The surface this binder covers is a patch of strands and adjoining loops, where nonpolar side chains lie among small alanine, serine and glycine residues. It belongs to the target, a bacterial C1q domain-containing protein, and the binder is a minibinder of 70 residues.

Target sequence: MPPRPSKWIKRNDRPEPLLSPSVMQGRNGNTPTSQQNQSFAPITNQPISAFRATSNMNLSVAANAASGVLFQNEQFDLANEYNPDTSTFSPRTAGVYSLNASVEFQANANVDFNLEVVFLVNQDVVGGNNETQAGNLPAVVAITEILQLNAGDTVTVAMRSTAAGTIQATTRTRFAAARVPSLTS

Starting binder sequence: MELKVTTIPLKDGDYLFLTLQEMTLPKDGKRTMLQVNYNGNFLGPIIYSKEEIKEVGKEVLKRVKKFKSQ

Here is the predicted structure of the unmutated complex.
Amino acid sequence: MPPRPSKWIKRNDRPEPLLSPSVMQGRNGNTPTSQQNQSFAPITNQPISAFRATSNMNLSVAANAASGVLFQNEQFDLANEYNPDTSTFSPRTAGVYSLNASVEFQANANVDFNLEVVFLVNQDVVGGNNETQAGNLPAVVAITEILQLNAGDTVTVAMRSTAAGTIQATTRTRFAAARVPSLTS
Amino acid sequence: MELKVTTIPLKDGDYLFLTLQEMTLPKDGKRTMLQVNYNGNFLGPIIYSKEEIKEVGKEVLKRVKKFKSQ
């Protein structure tokens, strides 16, 4: 069904900081759970969960407006929980997850800037870090979190800089997660 | 590639701040990445091919509607 054209009304507004966008859902179902001595209870057999990805292209960003960061070069994804097309981690199993990311950024102009990097969990800002940097130097901001996540939650990385510039496709622009092993009684 | 920037005013002082840049993905080819900010709230990127251009406006409005309902 063809959509009707959208109409847009322009105003002179400046961009604002990050808040909650839409939610993406996981796509995978069942995971085998029984891999060890089944006579022992309470023992949990959770599948191994870990992924790592890096950026493979520079991305331009505007000053003072949040942008999603892409990490399209999937290095591994042990539980098939990372979508490199959307750069989204979506755990298949509820649990505690160690998350880490870093973003390298270079401003277009030689002006000092602040770079903020955050996780978005179900499009809500969770965690974050920022750094002020001289305009002629790149900034690398790293973030880590240990979070309780439900199956189907979405985790992405977003950034905001006070100066326009470019997210750099280096090994320092990366995103990874692993589930913390747990025993249940 | 060149970043294009557009601010679109909406009702009651609301606004969209949109940025676009073209990219060539190694496997998928040419795509456009649109970053959507609504009243300073980031609603995520939309990555689309030229064949999908007509659907982008609907997706933006869908995300705004979903955000407002929360």

All structures and effects on binding described here come from computed models of the complex, not from measurements. Each round makes its substitutions in the binder, always working from the best design so far.

Round 1. Binder Leu10, in the first strand, has no steady contact with the target. What does Leu10→Lys do?

Prediction: The substitution is predicted to be very damaging, and the binder can no longer be placed reliably on the target. Contacts do not explain this; the leucine may support the binder's own fold.

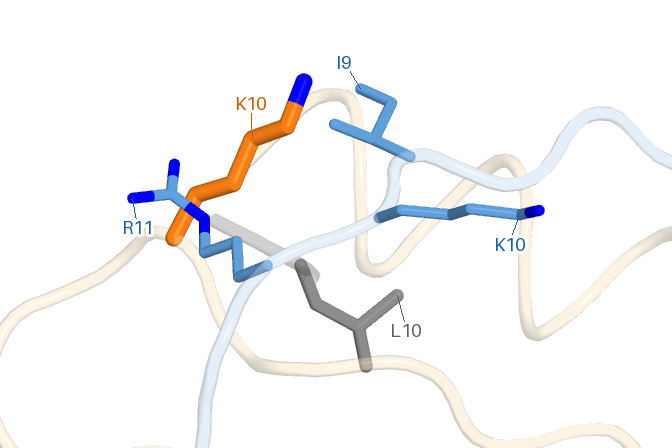
Leu10→Lys, with the old side chain in gray, the new one in orange, and target Ile9, Lys10 and Arg11 in blue. These views use one predicted model apiece and draw its polar contacts as dashes; the text goes by what most predictions agree on, which may be fewer bonds.

Round 2. Binder Leu3, in a loop, lies against target Ser60, Val61 and Ala62. From the binder's strands, Phe17 covers target Ala62 and Ala65, and Met33 meets target Leu59 and Leu70. How does Leu3→Ala/Phe17→Gln/Met33→Leu fare?

Prediction: Predicted binding is much weaker, with no dependable model of the complex. Lost nonpolar contact is a plausible cause, though the three effects cannot be separated.

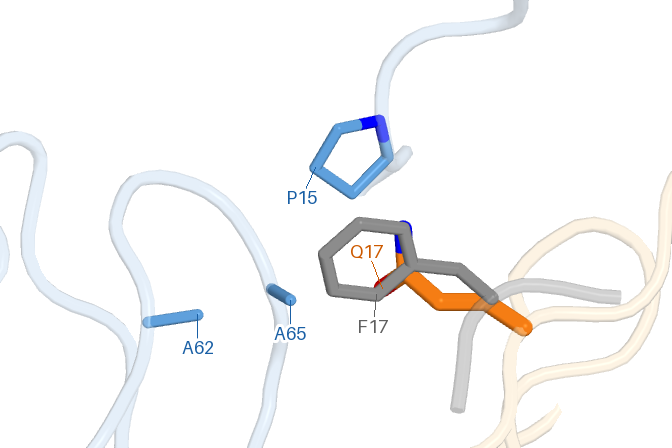
Phe17→Gln with target Pro15, Ala62 and Ala65.

Round 3. Neither Asp14 in the binder's second strand nor Glu55 in its helix consistently touches the target. What follows from Asp14→Ser/Glu55→Val?

Prediction: The pair scores far below the starting design, and its placement is uncertain. No lost contact accounts for that, although valine generally suits a helix less well than glutamate.

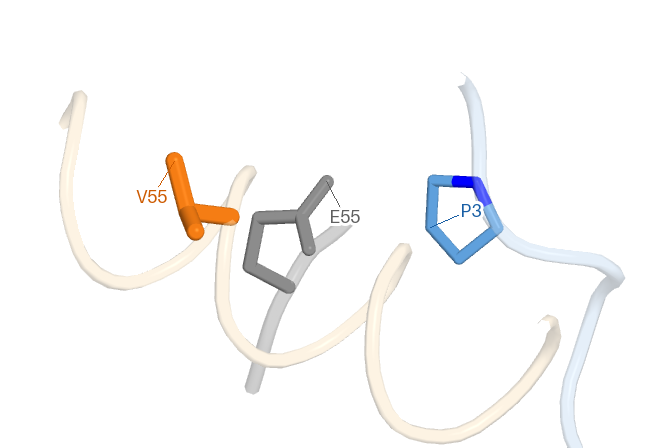
Glu55→Val with target Pro3.

Round 4. In the binder's strands, Met23 rests on target Met57 and Ile47 on target Leu70, while Thr7 has no regular partner. What is the effect of Thr7→Ile/Met23→Arg/Ile47→Thr?

Prediction: It is computed to be highly unfavorable, and no trustworthy arrangement emerges. Putting charged or polar groups at two nonpolar contacts may be responsible.

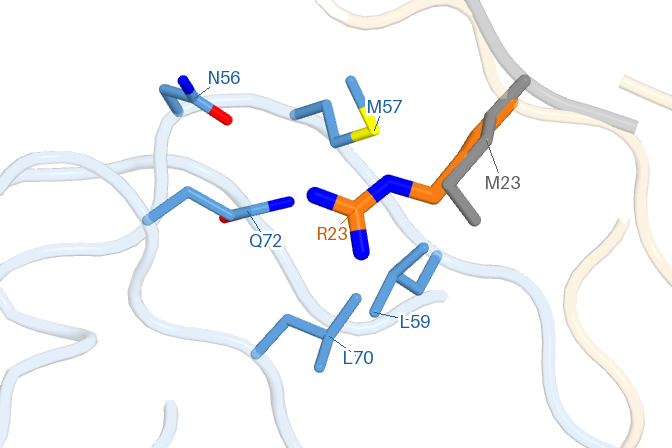
Met23→Arg with target Met57, Leu59 and Leu70.

Round 5. Binder Phe42, in the fourth strand, sits against target Ala66, Ser67, Gly68, Leu120 and Ala158. The binder's loop residue Asn39 and helix residue Lys54 make no lasting contact. Where does Asn39→Phe/Phe42→Met/Lys54→Ala rank?

Prediction: It scores far below the start, without a well-defined binding position. Flexible methionine may fill the site less well than a flat ring, but the other substitutions could also contribute.

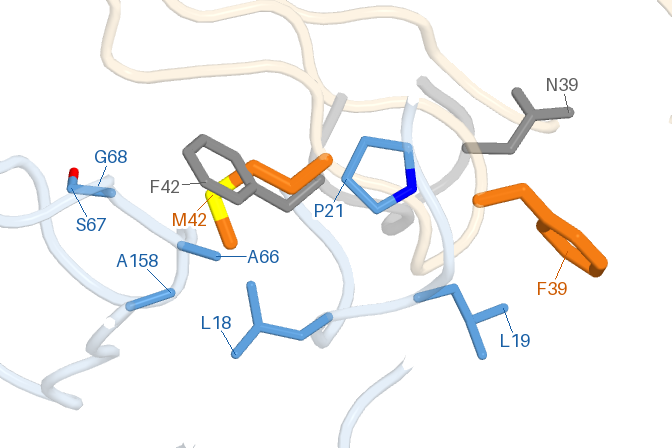
Phe42→Met and Asn39→Phe with target residues including Ala66, Ser67, Gly68 and Ala158.

Round 6. Binder Gln21, in the second strand, touches target Leu59 and Ser60 and hydrogen-bonds to the latter's backbone. What happens with Gln21→Tyr?

Prediction: Predicted binding is far weaker, and the model cannot settle on a placement. The bulkier, stiffer tyrosine probably cannot reproduce glutamine's hydrogen bond in the space available.

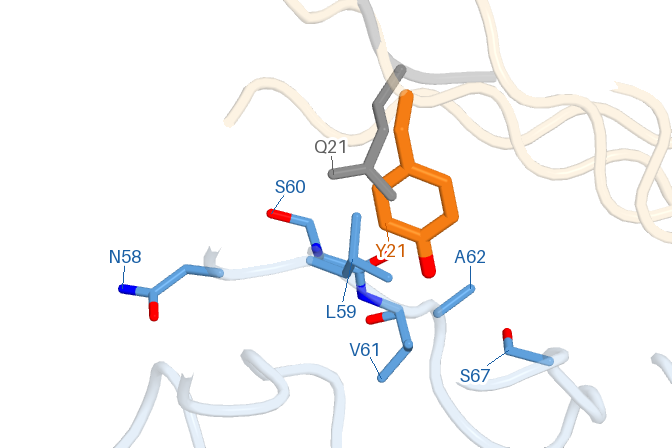
Gln21→Tyr with target Leu59, Ser60 and their neighbors.

Round 7. Binder Asn37, in the third strand, hydrogen-bonds to the backbone of target Ala66. Binder Gly40, in a loop, and Leu43, in the fourth strand, lack steady contacts. How does Asn37→Leu/Gly40→Asp/Leu43→Ile compare?

Prediction: The combination is predicted to be severely damaging. The binder shifts, its Leu37 lies against target Ala65 and Ala66, and the other two positions still find no partner. Leucine's side chain cannot hydrogen-bond, which may explain part of the loss.

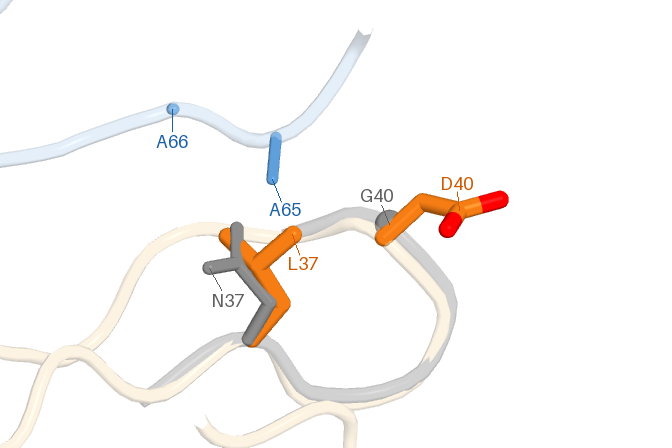
Asn37→Leu and Gly40→Asp with target Ala65 and Ala66.

Round 8. Phe67, in the binder's helix, does not steadily engage the target. What comes of Phe67→Ser?

Prediction: This is computed to be very unfavorable and leaves the binding position unresolved. The contacts offer no explanation, but the ring might help hold the helix against the binder's strands.

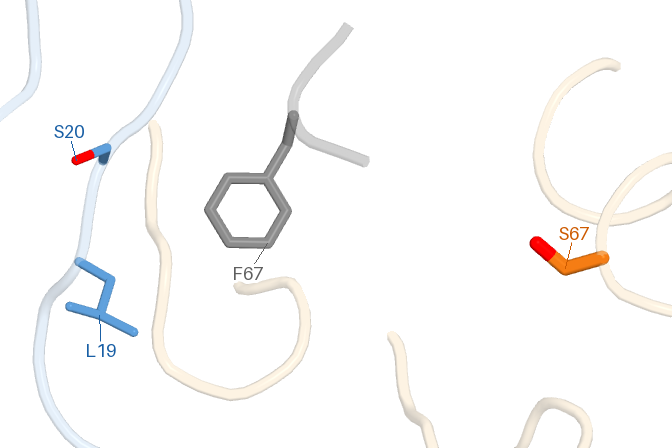
Phe67→Ser with target Leu19 and Ser20.

Round 9. The start is still the best design so far, with its Phe17 on target Ala62 and Ala65, its Met33 on target Leu59 and Leu70, and its Gly40 unengaged. What does Phe17→Gln/Met33→Leu/Gly40→Glu do?

Prediction: Predicted binding is stronger, and all three substitutions are carried forward. In a shifted complex, binder Leu33 keeps both leucine partners, Gln17 only grazes target Ala65, and binder Glu40 brushes target Arg4 and Lys7. Attraction to those positive residues may help, though this round alone cannot assign credit.

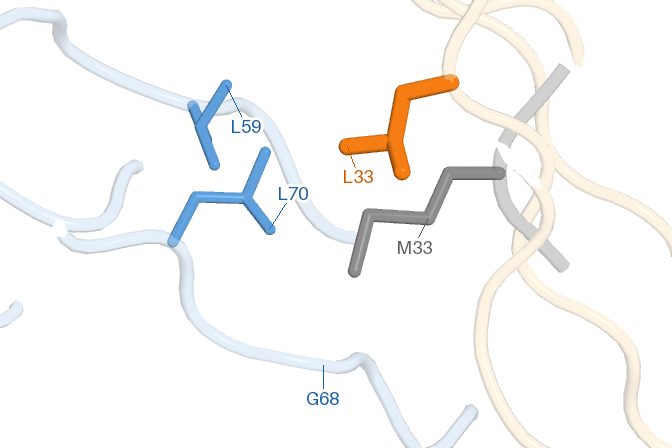
Met33→Leu with target Leu59, Gly68 and Leu70.

Round 10. Binder Met1 now makes a backbone hydrogen bond to target Ser60, binder Leu3 covers target Ser60 through Ala62, and binder Phe67 just reaches target Ile9. How does Met1→Lys/Leu3→Trp/Phe67→Ile fare?

Prediction: It scores far below the best design so far and yields no reliable complex. Tryptophan may be too large for its site, or losing the Phe67 ring may be costly, as round 8 suggests.

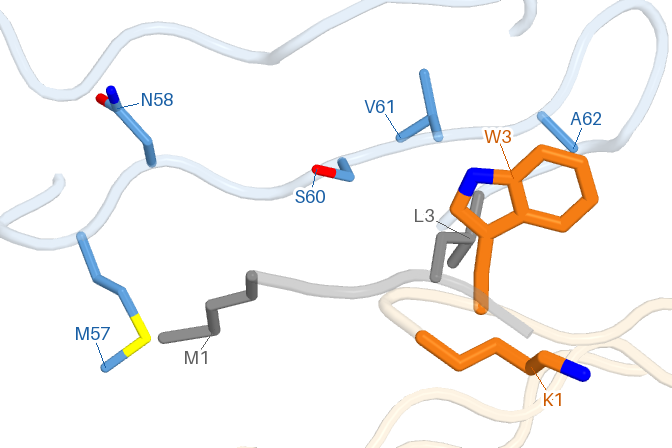
Leu3→Trp and Met1→Lys with target Met57, Asn58, Ser60, Val61 and Ala62.

Round 11. Binder Glu40 has only glancing contact with target Arg4 and Lys7. What happens when Glu40→Gly removes its side chain?

Prediction: The reversal is predicted to be very damaging, so Glu40 stays. Gly40 makes a backbone hydrogen bond to target Arg160, but the binder moves and its Ile47 leaves target Leu70. Glutamate appears to help position the binder, perhaps because opposite charges attract even without close packing.

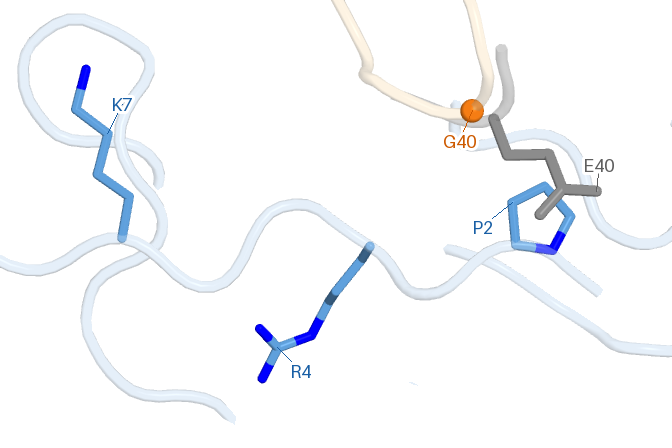
Glu40→Gly with target Pro2, Arg4 and Lys7.

Round 12. Binder Gln17 makes only slight contact with target Ala65. What is the effect of Gln17→Phe?

Prediction: It is predicted to be advantageous and is kept. The binder repositions, and the ring again covers target Ala62 and Ala65, whose methyl groups probably suit it better than they suit an amide. This suggests that round 9 gains despite its glutamine. The best design so far now differs from the start by Met33→Leu/Gly40→Glu.

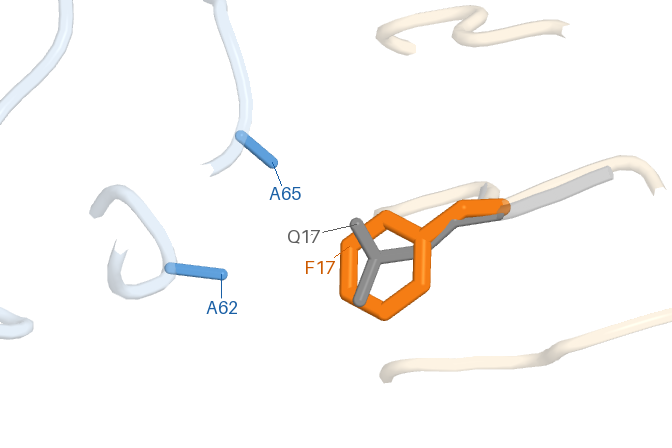
Gln17→Phe with target Ala62 and Ala65.

Round 13. Binder Gln35, in the third strand, touches target Ser67 and hydrogen-bonds to the backbone of target Gly68. Binder Glu40 skims target Lys7 and Trp8, and binder Phe42 retains its site by target Leu120 and Ala158. Where does Gln35→Asn/Glu40→Gly/Phe42→Tyr rank?

Prediction: It scores far below the best design so far. Binder Asn35 hydrogen-bonds to target Ser67 and Gly68, and binder Tyr42 reaches target Trp8 and bonds to the Gly68 backbone. However, binder Gly40 hardly meets target Ser6, and binder Met1 loses its bond to target Ser60. Given round 11, the missing glutamate is a likely cause, so asparagine and tyrosine cannot be judged individually.

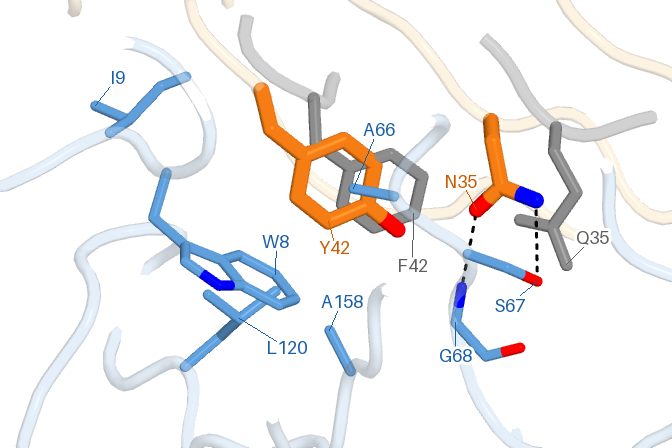
Phe42→Tyr and Gln35→Asn with target Trp8, Ser67, Gly68, Leu120 and Ala158.

Round 14. Binder Met23 lies against target Met57 and Leu70. Binder Asp28, in the third strand, has no steady contact, though in the starting design it is near target Asp85. What follows from Met23→Ile/Asp28→Lys?

Prediction: The pair is computed to be favorable and is carried forward. Binder Ile23 keeps both nonpolar partners, while Lys28 forms a salt bridge with target Asp85. Binder Leu25 now also meets that aspartate, and binder Thr24 gains a backbone hydrogen bond to target Asn56. Matching the target's negative charge is a plausible reason, but isoleucine may share the credit.

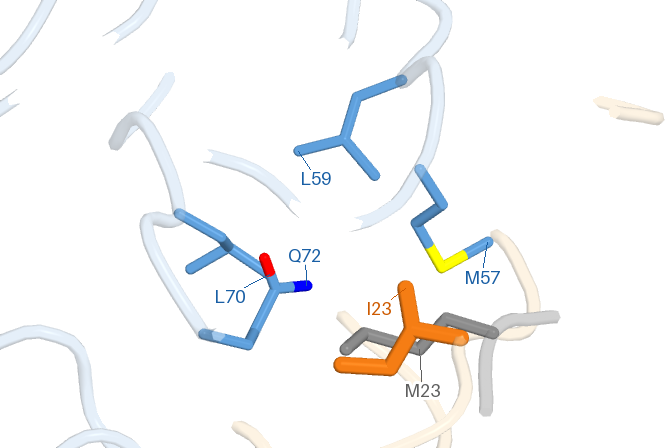
Met23→Ile with target Met57, Leu59, Leu70 and Gln72.

Round 15. Binder Phe17 now contacts target Pro3, Ala62 and Ala65, and the backbone of binder Thr24 bonds to target Asn56. Binder Tyr48, in the fourth strand, has no regular partner. How does Phe17→Gln/Thr24→Glu/Tyr48→Phe compare?

Prediction: Predicted binding is much weaker. Binder Glu24 preserves the backbone bond and Phe48 stays unengaged, but Gln17 only brushes target Ala65. New contacts from binder Asn37 and Pro45 to target Ala66 and Gly68, respectively, do not compensate. Losing the ring at position 17 probably contributes, in line with round 12.

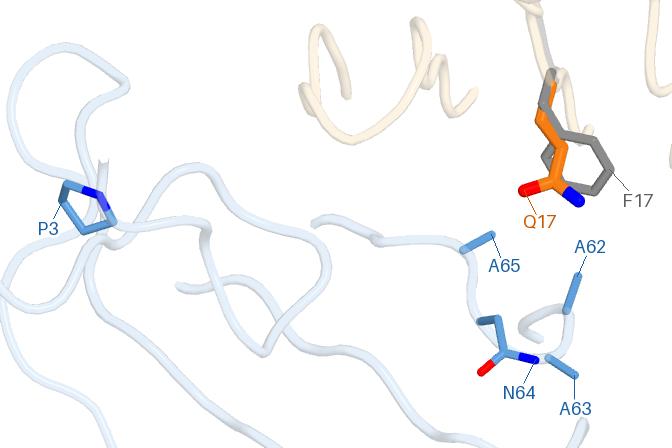
Phe17→Gln with target Pro3 and Ala62 through Ala65.

Round 16. Binder Leu3 still rests on target Ser60, Val61 and Ala62. What does Leu3→Tyr do?

Prediction: It is predicted to be tolerated, scoring about level with the best design so far, which keeps its leucine. Tyrosine covers target Ser60 and Val61 and hydrogen-bonds to the backbone of target Ala62, apparently an even trade of packing for a polar contact.

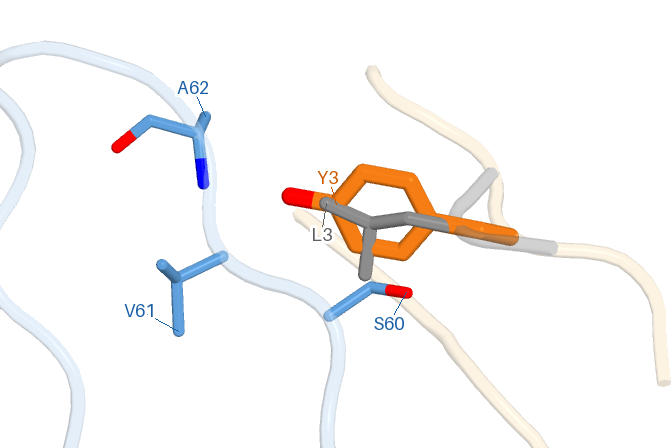
Leu3→Tyr with target Ser60, Val61 and Ala62.

The best design overall comes from round 14. It carries Met23→Ile/Asp28→Lys/Met33→Leu/Gly40→Glu, its interface is modelled with confidence, and its predicted binding is far stronger than that of the start.

Final binder sequence: MELKVTTIPLKDGDYLFLTLQEITLPKKGKRTLLQVNYNENFLGPIIYSKEEIKEVGKEVLKRVKKFKSQ

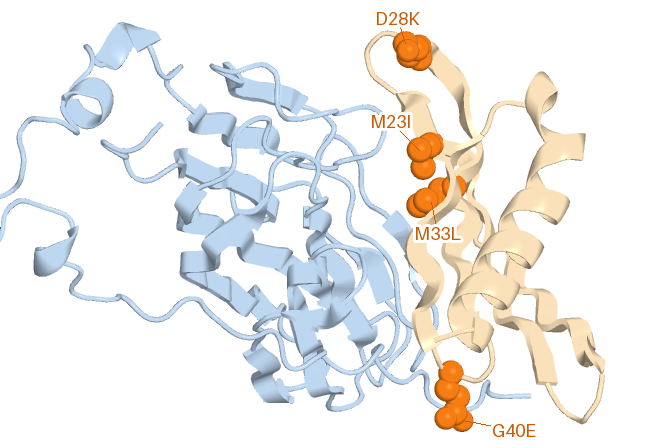
The whole final complex, with the target in pale blue, the binder in pale orange, and side chains that differ from the start as orange spheres.

Against this target, the predictions favor a nonpolar center with complementary charges around it. The clearest evidence supports phenylalanine at binder position 17, over target Ala62 and Ala65, and glutamate at 40, near target Arg4 and Lys7. Lysine at 28, facing target Asp85, is favored in combination with isoleucine at 23.

The modelled center uses aliphatic side chains at binder positions 23, 33 and 47 to cover target Met57, Leu59 and Leu70, a ring at 42 by target Leu120 and Ala158, and leucine or tyrosine at 3. Binder amides at 21, 35 and 37 hydrogen-bond to the target backbone, though only Gln21 is tested alone.

The predictions disfavor tyrosine at 21, glutamine at 17 and glycine at 40 and, less certainly, polar replacements at the other nonpolar contacts. They also favor keeping binder Leu10 and Phe67, since a residue with little target contact is not necessarily free to change.